# Antibody Fv variants against a bacterial HTH arsR-type domain-containing protein

Target, an HTH arsR-type domain-containing protein: MPEEIMLPKTPESYQERAKVMKAMAHPSRLMIVDALEQGEHCVCELTELVGYDISTVSKHLSVLRAAGIVEDQRRGKLVYYRLKVPCVLNFFHCVESVLRARG

Starting Fv, with heavy (HC) and light (LC) chains each numbered sequentially: VH: EVQLVESGGGLVQPGRSLRLSCTASGFTGSFTRLSWVRQAPGKGLEWVAEILIYKDITHTEYAESVKGRFTISRDDSKSIVYLQMNSLRTEDTALYYCTRERPPSPGSSEGTHRYIDVWGKGTTVTVSS VL: DIQMTQSPSSVSASVGDRVTITCRASQSIDKNLNWYQQKPGKAPKLLIYAASNLQSGVPSRFSGSGSGTDFTLTISSLQPEDFASYFCQQSFTSPLTFGGGTKVEME

Predicted complex (target, then binder):
Amino acid sequence: MPEEIMLPKTPESYQERAKVMKAMAHPSRLMIVDALEQGEHCVCELTELVGYDISTVSKHLSVLRAAGIVEDQRRGKLVYYRLKVPCVLNFFHCVESVLRARG
Amino acid sequence: EVQLVESGGGLVQPGRSLRLSCTASGFTGSFTRLSWVRQAPGKGLEWVAEILIYKDITHTEYAESVKGRFTISRDDSKSIVYLQMNSLRTEDTALYYCTRERPPSPGSSEGTHRYIDVWGKGTTVTVSS
Amino acid sequence: DIQMTQSPSSVSASVGDRVTITCRASQSIDKNLNWYQQKPGKAPKLLIYAASNLQSGVPSRFSGSGSGTDFTLTISSLQPEDFASYFCQQSFTSPLTFGGGTKVEME
Repeated sequence: MPEEIMLPKTPESYQERAKVMKAMAHPSRLMIVDALEQGEHCVCELTELVGYDISTVSKHLSVLRAAGIVEDQRRGKLVYYRLKVPCVLNFFHCVESVLRARG
Repeated sequence: EVQLVESGGGLVQPGRSLRLSCTASGFTGSFTRLSWVRQAPGKGLEWVAEILIYKDITHTEYAESVKGRFTISRDDSKSIVYLQMNSLRTEDTALYYCTRERPPSPGSSEGTHRYIDVWGKGTTVTVSS
Repeated sequence: DIQMTQSPSSVSASVGDRVTITCRASQSIDKNLNWYQQKPGKAPKLLIYAASNLQSGVPSRFSGSGSGTDFTLTISSLQPEDFASYFCQQSFTSPLTFGGGTKVEME
């Protein structure tokens, strides 16, 4: 329940929050998260979207996965990714509002 | 420009085999996802099988109704995709389309929207005694 | 697999009528839904992608809406060339399954 999920406001809690924010603090990772709003995608699709090699994109996905933002599912030789916590997209809307307000 | 031409359809008895071919022209890039979609007479569209080719990776998936009987594969030249249909049943009677999904495009997350952007004309398979 | 339930299965309509077709997904697919038009003897062609985006060259009388599980294709004023079959397709996860189709016929 949302009312039962409140993190304590301790130094340790802010360290954990910062890890989540840092995981998204990269242009490629922001683009990947935004693309996953549009459904699950295989690493191949995300590689073509971002334009780096597959090992670089896989490292970006590993960072996002370790932070709990995405989850993966192996299907034969392919690995598919999806958003684990879709509400992260609300944060992107807020960021866009900040960008519009700066101008 | 990508074009898809199907061939190999025909009339066969139940239990027999056919191999459909999809000849593709205008392939570009390293990402190709092709599917066979069939349409029984007077019925809707049914996805049958998919092949994804990305560099040296080849991945295939099948509809439950054909799994174990149909095999999608490609020619080493990458210009022909096959659908090997074994143990055919009357319910496999349909017009079989070869289709391509729009490949992802770089530079924007909207470049990952998935839809079929190329359809072949189809090849008819009739399975009857 | 995600099941797509499309209704109605057929519609009898006249030129000028407003036609509404619905599509329901068995789980949330966000806005990952495409609409295709198929005329007799022809391959389908894309009308709308991502629930509401018109493909280039599609007349503005076509519109799509919805998110989550419930989606709608609307033809605001039916034209003679719009008598055809229409199919939704989810684009959220493979396999990209189709709805059963809706045939729009002249009454």

All structures here were computed, and every effect on binding reflects a model's judgment of the interface rather than a measurement.

## Around target Glu45 and Glu48

The first mutant combined HC Pro104Val in CDR-H3 with LC Asp30Ala in CDR-L1. The proline rested against target Glu45 and Glu48, while the aspartate only grazed target Glu37. It ranked far worse than the starting Fv, which remained the working design. No reliable binding pose emerged, so neither change could be singled out.

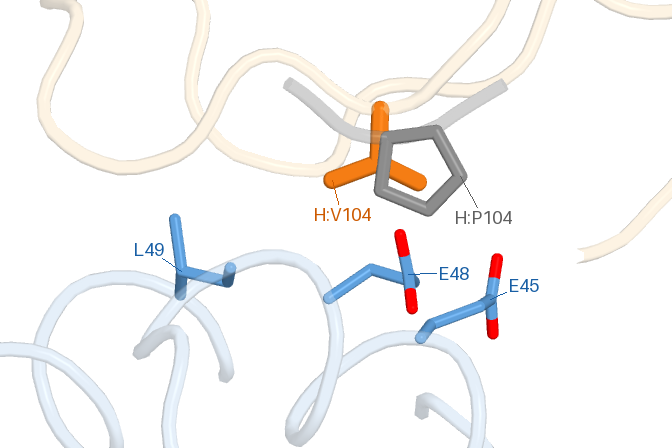
HC Pro104Val overlaid on the earlier pose, with the old side chain gray, the new one orange and target Glu45, Glu48 and Leu49 blue. Here and below, any dashes link polar atoms that lie close in one sampled model; the text counts only contacts that most of the models share.

HC Phe31His and HC Arg33Tyr came together in CDR-H1. The phenylalanine covered target Cys44, Glu45 and Glu48, and the arginine made a salt bridge to target Glu45 and a hydrogen bond to target Tyr80. This mutant came out far behind in the prediction. It could not be placed with confidence; removing a positive charge beside an acidic helix may have contributed.

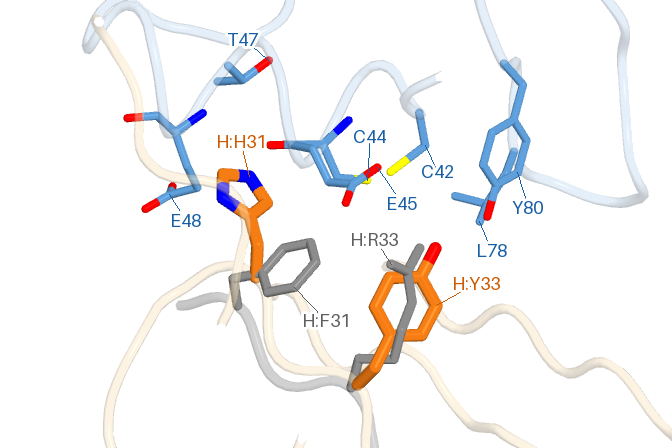
HC Phe31His and Arg33Tyr overlaid on the earlier pose, near target Cys44, Glu45, Glu48 and Tyr80.

## CDR-H3 along the target helices

HC Ser109Pro and HC Thr112Ile replaced two small polar residues. The serine touched target Asp34 and Ala35, hydrogen bonding to Asp34 and, through its backbone, to target Gln38. The threonine hydrogen bonded to target His41 and touched target Leu49. Predicted affinity was higher, and this became the working design.

The proline sat against target Met31, Asp34 and Ala35, and the isoleucine against target Ala35, Gln38, His41, Glu45 and Leu49. Broader nonpolar packing apparently outweighed the lost hydrogen bonds, including one between the backbones of LC Phe92 and target Glu40. Neither change was tested alone.

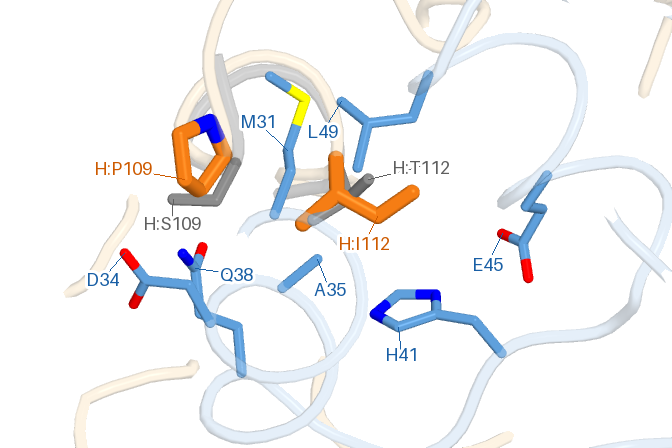
HC Ser109Pro and Thr112Ile with target Met31, Asp34, Ala35, His41 and Leu49.

## The aromatic residues at target Cys44

In CDR-H2, HC Tyr54Ile removed a side chain that lay against target Cys44, Thr47 and Glu48 and hydrogen bonded to that glutamate. The change was computed to be unfavorable. Isoleucine reached only target Cys44, and a new contact between HC Ile57 and target Lys77 apparently could not replace the ring and its hydroxyl.

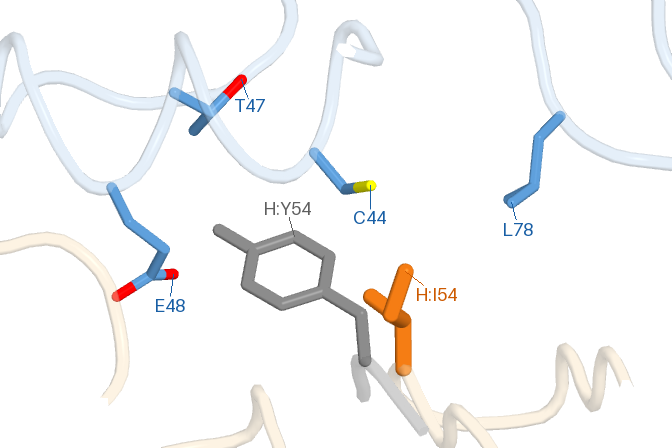
HC Tyr54Ile beside target Cys44, Thr47 and Glu48.

HC Phe31Tyr added a hydroxyl to the ring covering target Cys44, Glu45 and Glu48. The mutant ranked worse. Tyrosine kept those contacts and HC Leu52 met target Leu78, but HC Arg114 lost its salt bridge to target Glu45. The hydroxyl may have disturbed the polar arrangement around that glutamate.

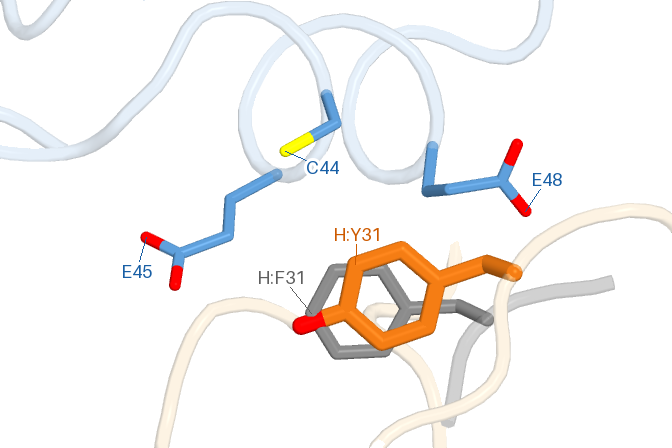
HC Phe31Tyr with target Cys44, Glu45 and Glu48.

## CDR-L1 beside target Glu37

LC Asp30Ser replaced a carboxylate that sat close to the similarly charged target Glu37. It came out ahead in the prediction and was carried into the working design. Serine only brushed the glutamate, so relief of charge repulsion was the likely benefit. Elsewhere, HC Ile112 reached target Leu46, and the hydrogen bonds from HC Arg33 to target Tyr80 and LC Phe92 to target Glu40 reappeared.

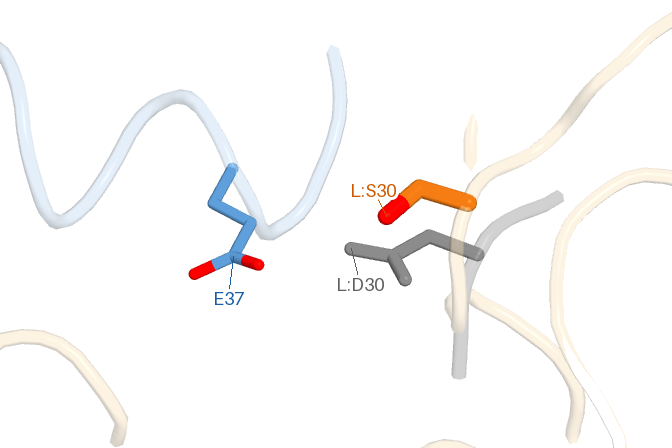
LC Asp30Ser next to target Glu37.

## The heavy chain loops and neighboring CDR-L1

HC Pro104Leu put a larger side chain where proline met target Glu45 and Glu48. Predicted affinity was lower. Leucine kept both contacts, HC Ile57 reached target Leu78, and HC Gly107 gained a backbone hydrogen bond to target Leu49, but HC Phe31 lost contact with target Glu48. Proline's constraint on the loop may have mattered more than bulk.

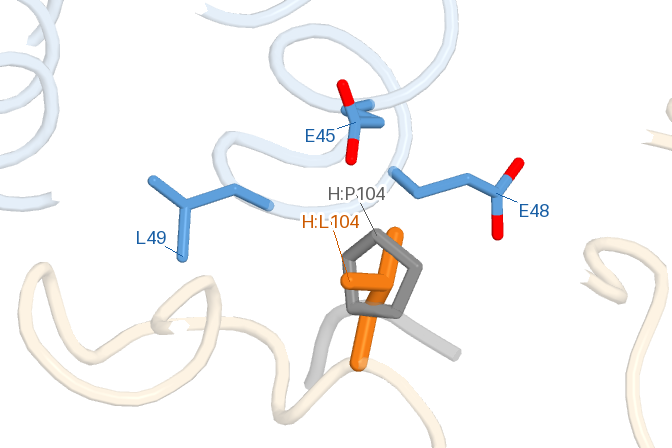
HC Pro104Leu with target Glu45, Glu48 and Leu49.

HC Glu110Thr altered a CDR-H3 residue that only skimmed target Gln38. The change was predicted to be harmless but no help, and was not kept. Threonine's contact was just as marginal, suggesting that neither side chain contributed much.

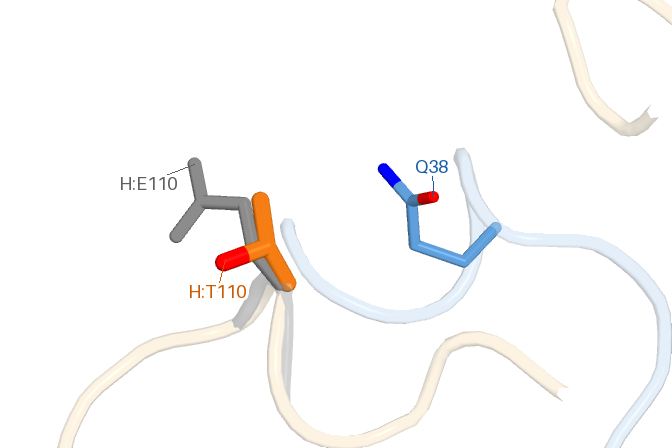
HC Glu110Thr near target Gln38.

HC Tyr54Val was paired with HC Arg114Lys in CDR-H3. The tyrosine now contacted target Cys44, Glu48 and Ile54, still hydrogen bonding to the glutamate, while the arginine leaned on target His41. The pair ranked worse.

Valine touched only target Cys44. Lysine formed a salt bridge with target Glu45, but the acidic HC Glu101 also came close to that residue. Hydrogen bonds from HC Ser30, Arg33 and His59 to target Glu48, Tyr80 and Arg75, respectively, disappeared. As with isoleucine, losing the tyrosine ring probably contributed.

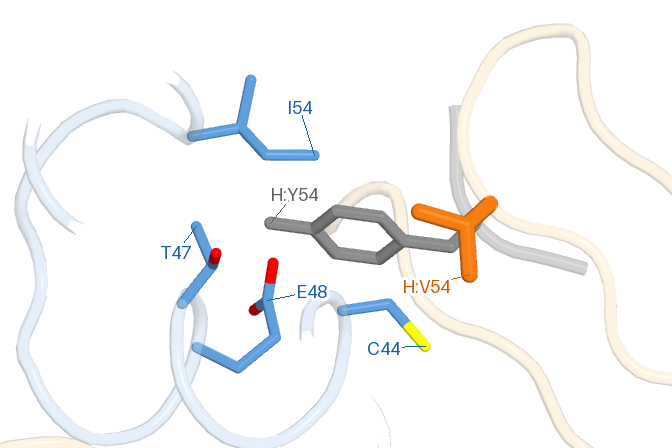
HC Tyr54Val with target Cys44, Thr47, Glu48 and Ile54.

Next came HC Gly107Trp with LC Asn32Gln. The CDR-H3 glycine made glancing contact with target Met31 and Leu49; the CDR-L1 asparagine touched target Gln38 and hydrogen bonded to the backbone of target Glu37. Together the changes were predicted to be harmful. Tryptophan met target Val50 and made a backbone hydrogen bond to target Leu49. Glutamine stayed against target Gln38 but lost the hydrogen bond, and HC Ser30 lost its own to target Glu48. These losses may have outweighed the added packing.

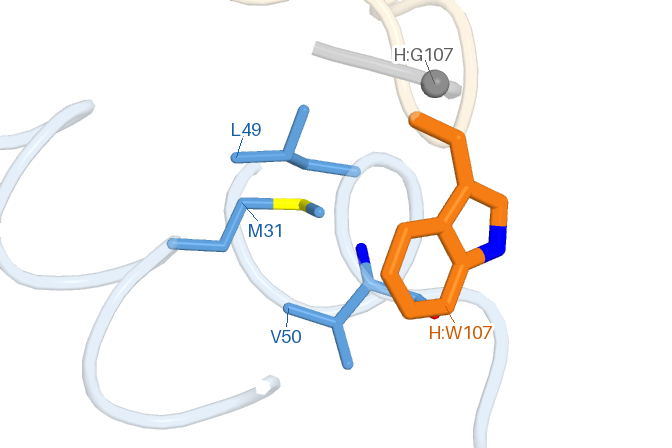
HC Gly107Trp beside target Met31, Leu49 and Val50.

HC Pro104Tyr and HC Pro109Arg replaced two prolines, the first lying on target Glu45 and Glu48, the second on target Met31, Asp34 and Ala35. The mutant fell far behind in the prediction. With no dependable pose, contacts could not be assigned, though two large replacements could plausibly have reshaped CDR-H3.

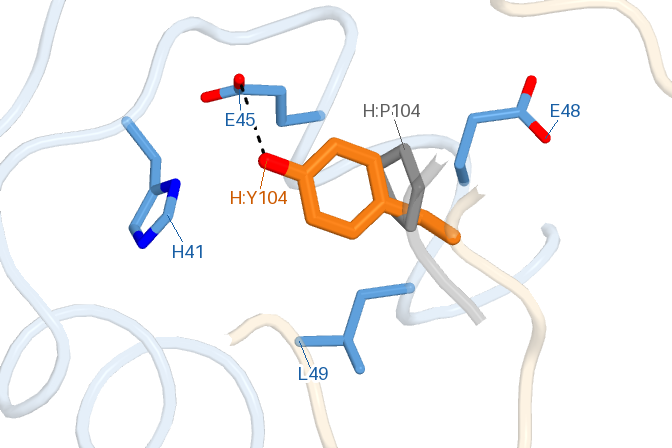
HC Pro104Tyr overlaid on the earlier pose, near target His41, Glu45, Glu48 and Leu49.

HC Leu52Trp and HC His113Tyr enlarged a CDR-H2 residue touching target Leu78 and a CDR-H3 residue that lay against and hydrogen bonded to target Gln38. Predicted affinity was much lower. Both replacements kept those contacts, but HC Arg33 and His59 lost their hydrogen bonds to target Tyr80 and Arg75, and HC Ile112 no longer reached target Leu46. The extra bulk may have displaced its neighbors.

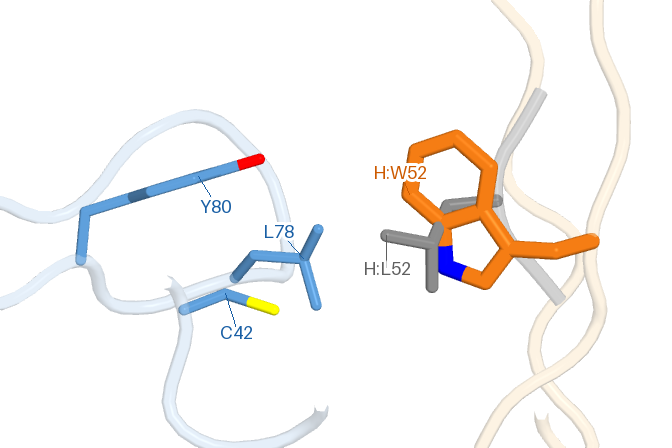
HC Leu52Trp with target Cys42, Leu78 and Tyr80.

HC Glu50Asp in CDR-H2 accompanied HC Pro106Ala in CDR-H3. The glutamate scarcely reached target Tyr80, and the proline grazed target Glu48 and Leu49. This combination was computed to be unfavorable. Aspartate had no consistent target contact, while alanine kept the same faint ones. Such small differences did not explain the result.

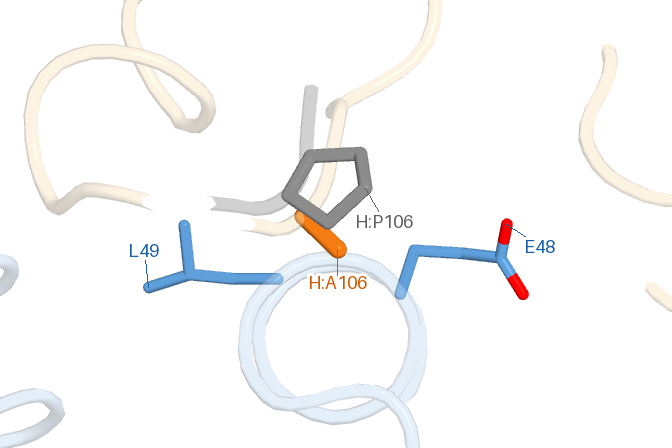
HC Pro106Ala near target Glu48 and Leu49.

HC Pro104Ala trimmed the residue resting on target Glu45 and Glu48. It ranked far worse. Alanine only brushed those glutamates and target Leu49. Since leucine had kept the packing and suffered less, proline probably supplied both contact surface and loop shape.

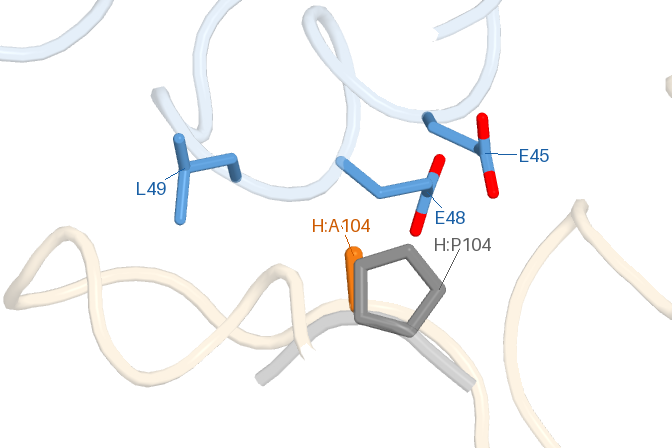
HC Pro104Ala with target Glu45, Glu48 and Leu49.

## CDR-L1 at target Gln38

HC Thr58Asp was combined with LC Asn32His. The CDR-H2 threonine lightly touched target Lys77; the asparagine lay on target Gln38 and bonded to the backbone of target Glu37. The mutant came out behind in the prediction.

Aspartate made no lasting contact, and histidine kept the packing without the hydrogen bond. HC Ile57 gained contact with target Lys77 and Leu78, and LC Phe92 with target Gln38. However, HC Ser30 and Tyr54 lost hydrogen bonds to target Glu48, as did HC Arg33 to target Tyr80, which likely cost more.

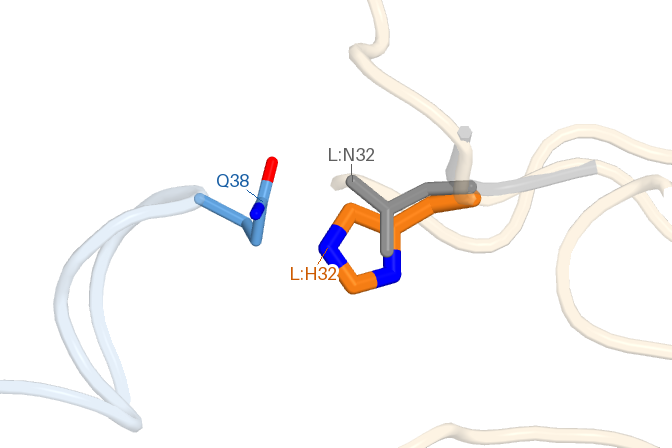
LC Asn32His beside target Gln38, with the old binder overlaid on the new pose.

LC Asn32Ser, paired with LC Gln55Glu in CDR-L2, shortened the same asparagine at target Glu37 and Gln38. The replaced glutamine had no regular target contact. Predicted affinity rose, and both changes entered the working design.

Serine hydrogen bonded to the backbone of target Gln38, while LC Glu55 stayed uninvolved. HC Glu61 gained a salt bridge to target Arg75, LC Phe92 met target Gln38, and the LC Ser94 backbone bonded to target Glu40, although HC Ser30 lost its bond to target Glu48. The smaller serine may have let the light chain settle closer, but its effect was not isolated.

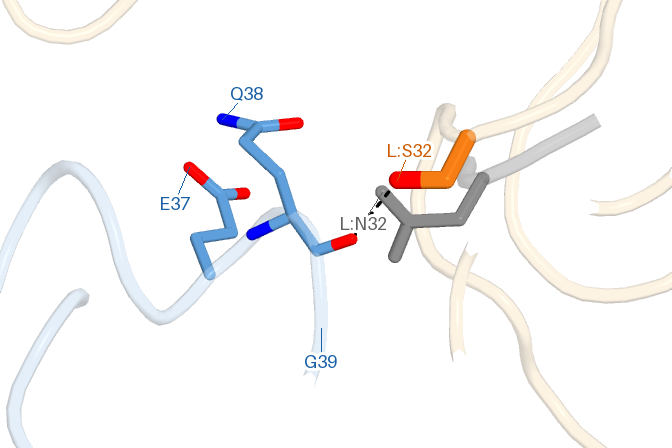
LC Asn32Ser with target Glu37, Gln38 and Gly39.

## The whole interface

The best design carried HC Ser109Pro and Thr112Ile with LC Asp30Ser, Asn32Ser and Gln55Glu. It ranked far better than the start, with a confidently predicted interface.

Its sequence: VH: EVQLVESGGGLVQPGRSLRLSCTASGFTGSFTRLSWVRQAPGKGLEWVAEILIYKDITHTEYAESVKGRFTISRDDSKSIVYLQMNSLRTEDTALYYCTRERPPSPGSPEGIHRYIDVWGKGTTVTVSS VL: DIQMTQSPSSVSASVGDRVTITCRASQSISKSLNWYQQKPGKAPKLLIYAASNLESGVPSRFSGSGSGTDFTLTISSLQPEDFASYFCQQSFTSPLTFGGGTKVEME

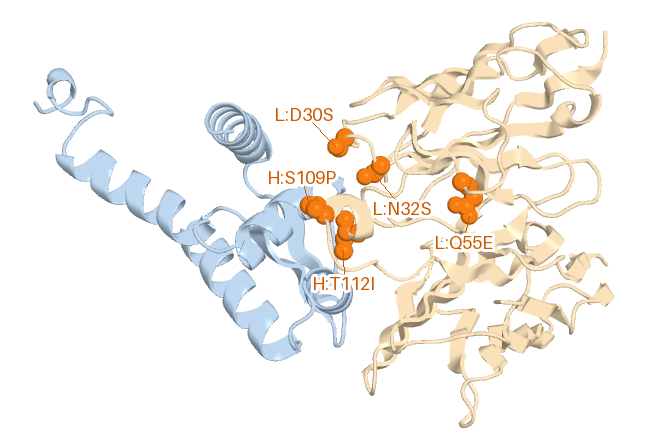
The final complex, with the target pale blue, the binder pale orange and side chains differing from the start as orange spheres.

Against the target's acidic Cys44 to Leu49 helix, the predictions favored aromatic HC Phe31 and Tyr54, positive HC Arg33 and rigid HC Pro104. They preferred the nonpolar pair HC Pro109 and Ile112 across target Met31, Ala35 and Leu49. Near target Glu37 and Gln38, they favored small, neutral LC Ser30 and Ser32. LC Phe92 to Ser94 held the target's Glu40 loop, and HC Leu52, Ile57, His59 and Glu61 covered target Arg75 and Leu78.

The predictions argued against a negative charge beside target Glu37, replacing HC Pro104, aliphatic substitutes for HC Tyr54, a hydroxyl on HC Phe31, and enlarging HC Leu52 and His113 together. New contacts often failed to help when established ones were lost elsewhere.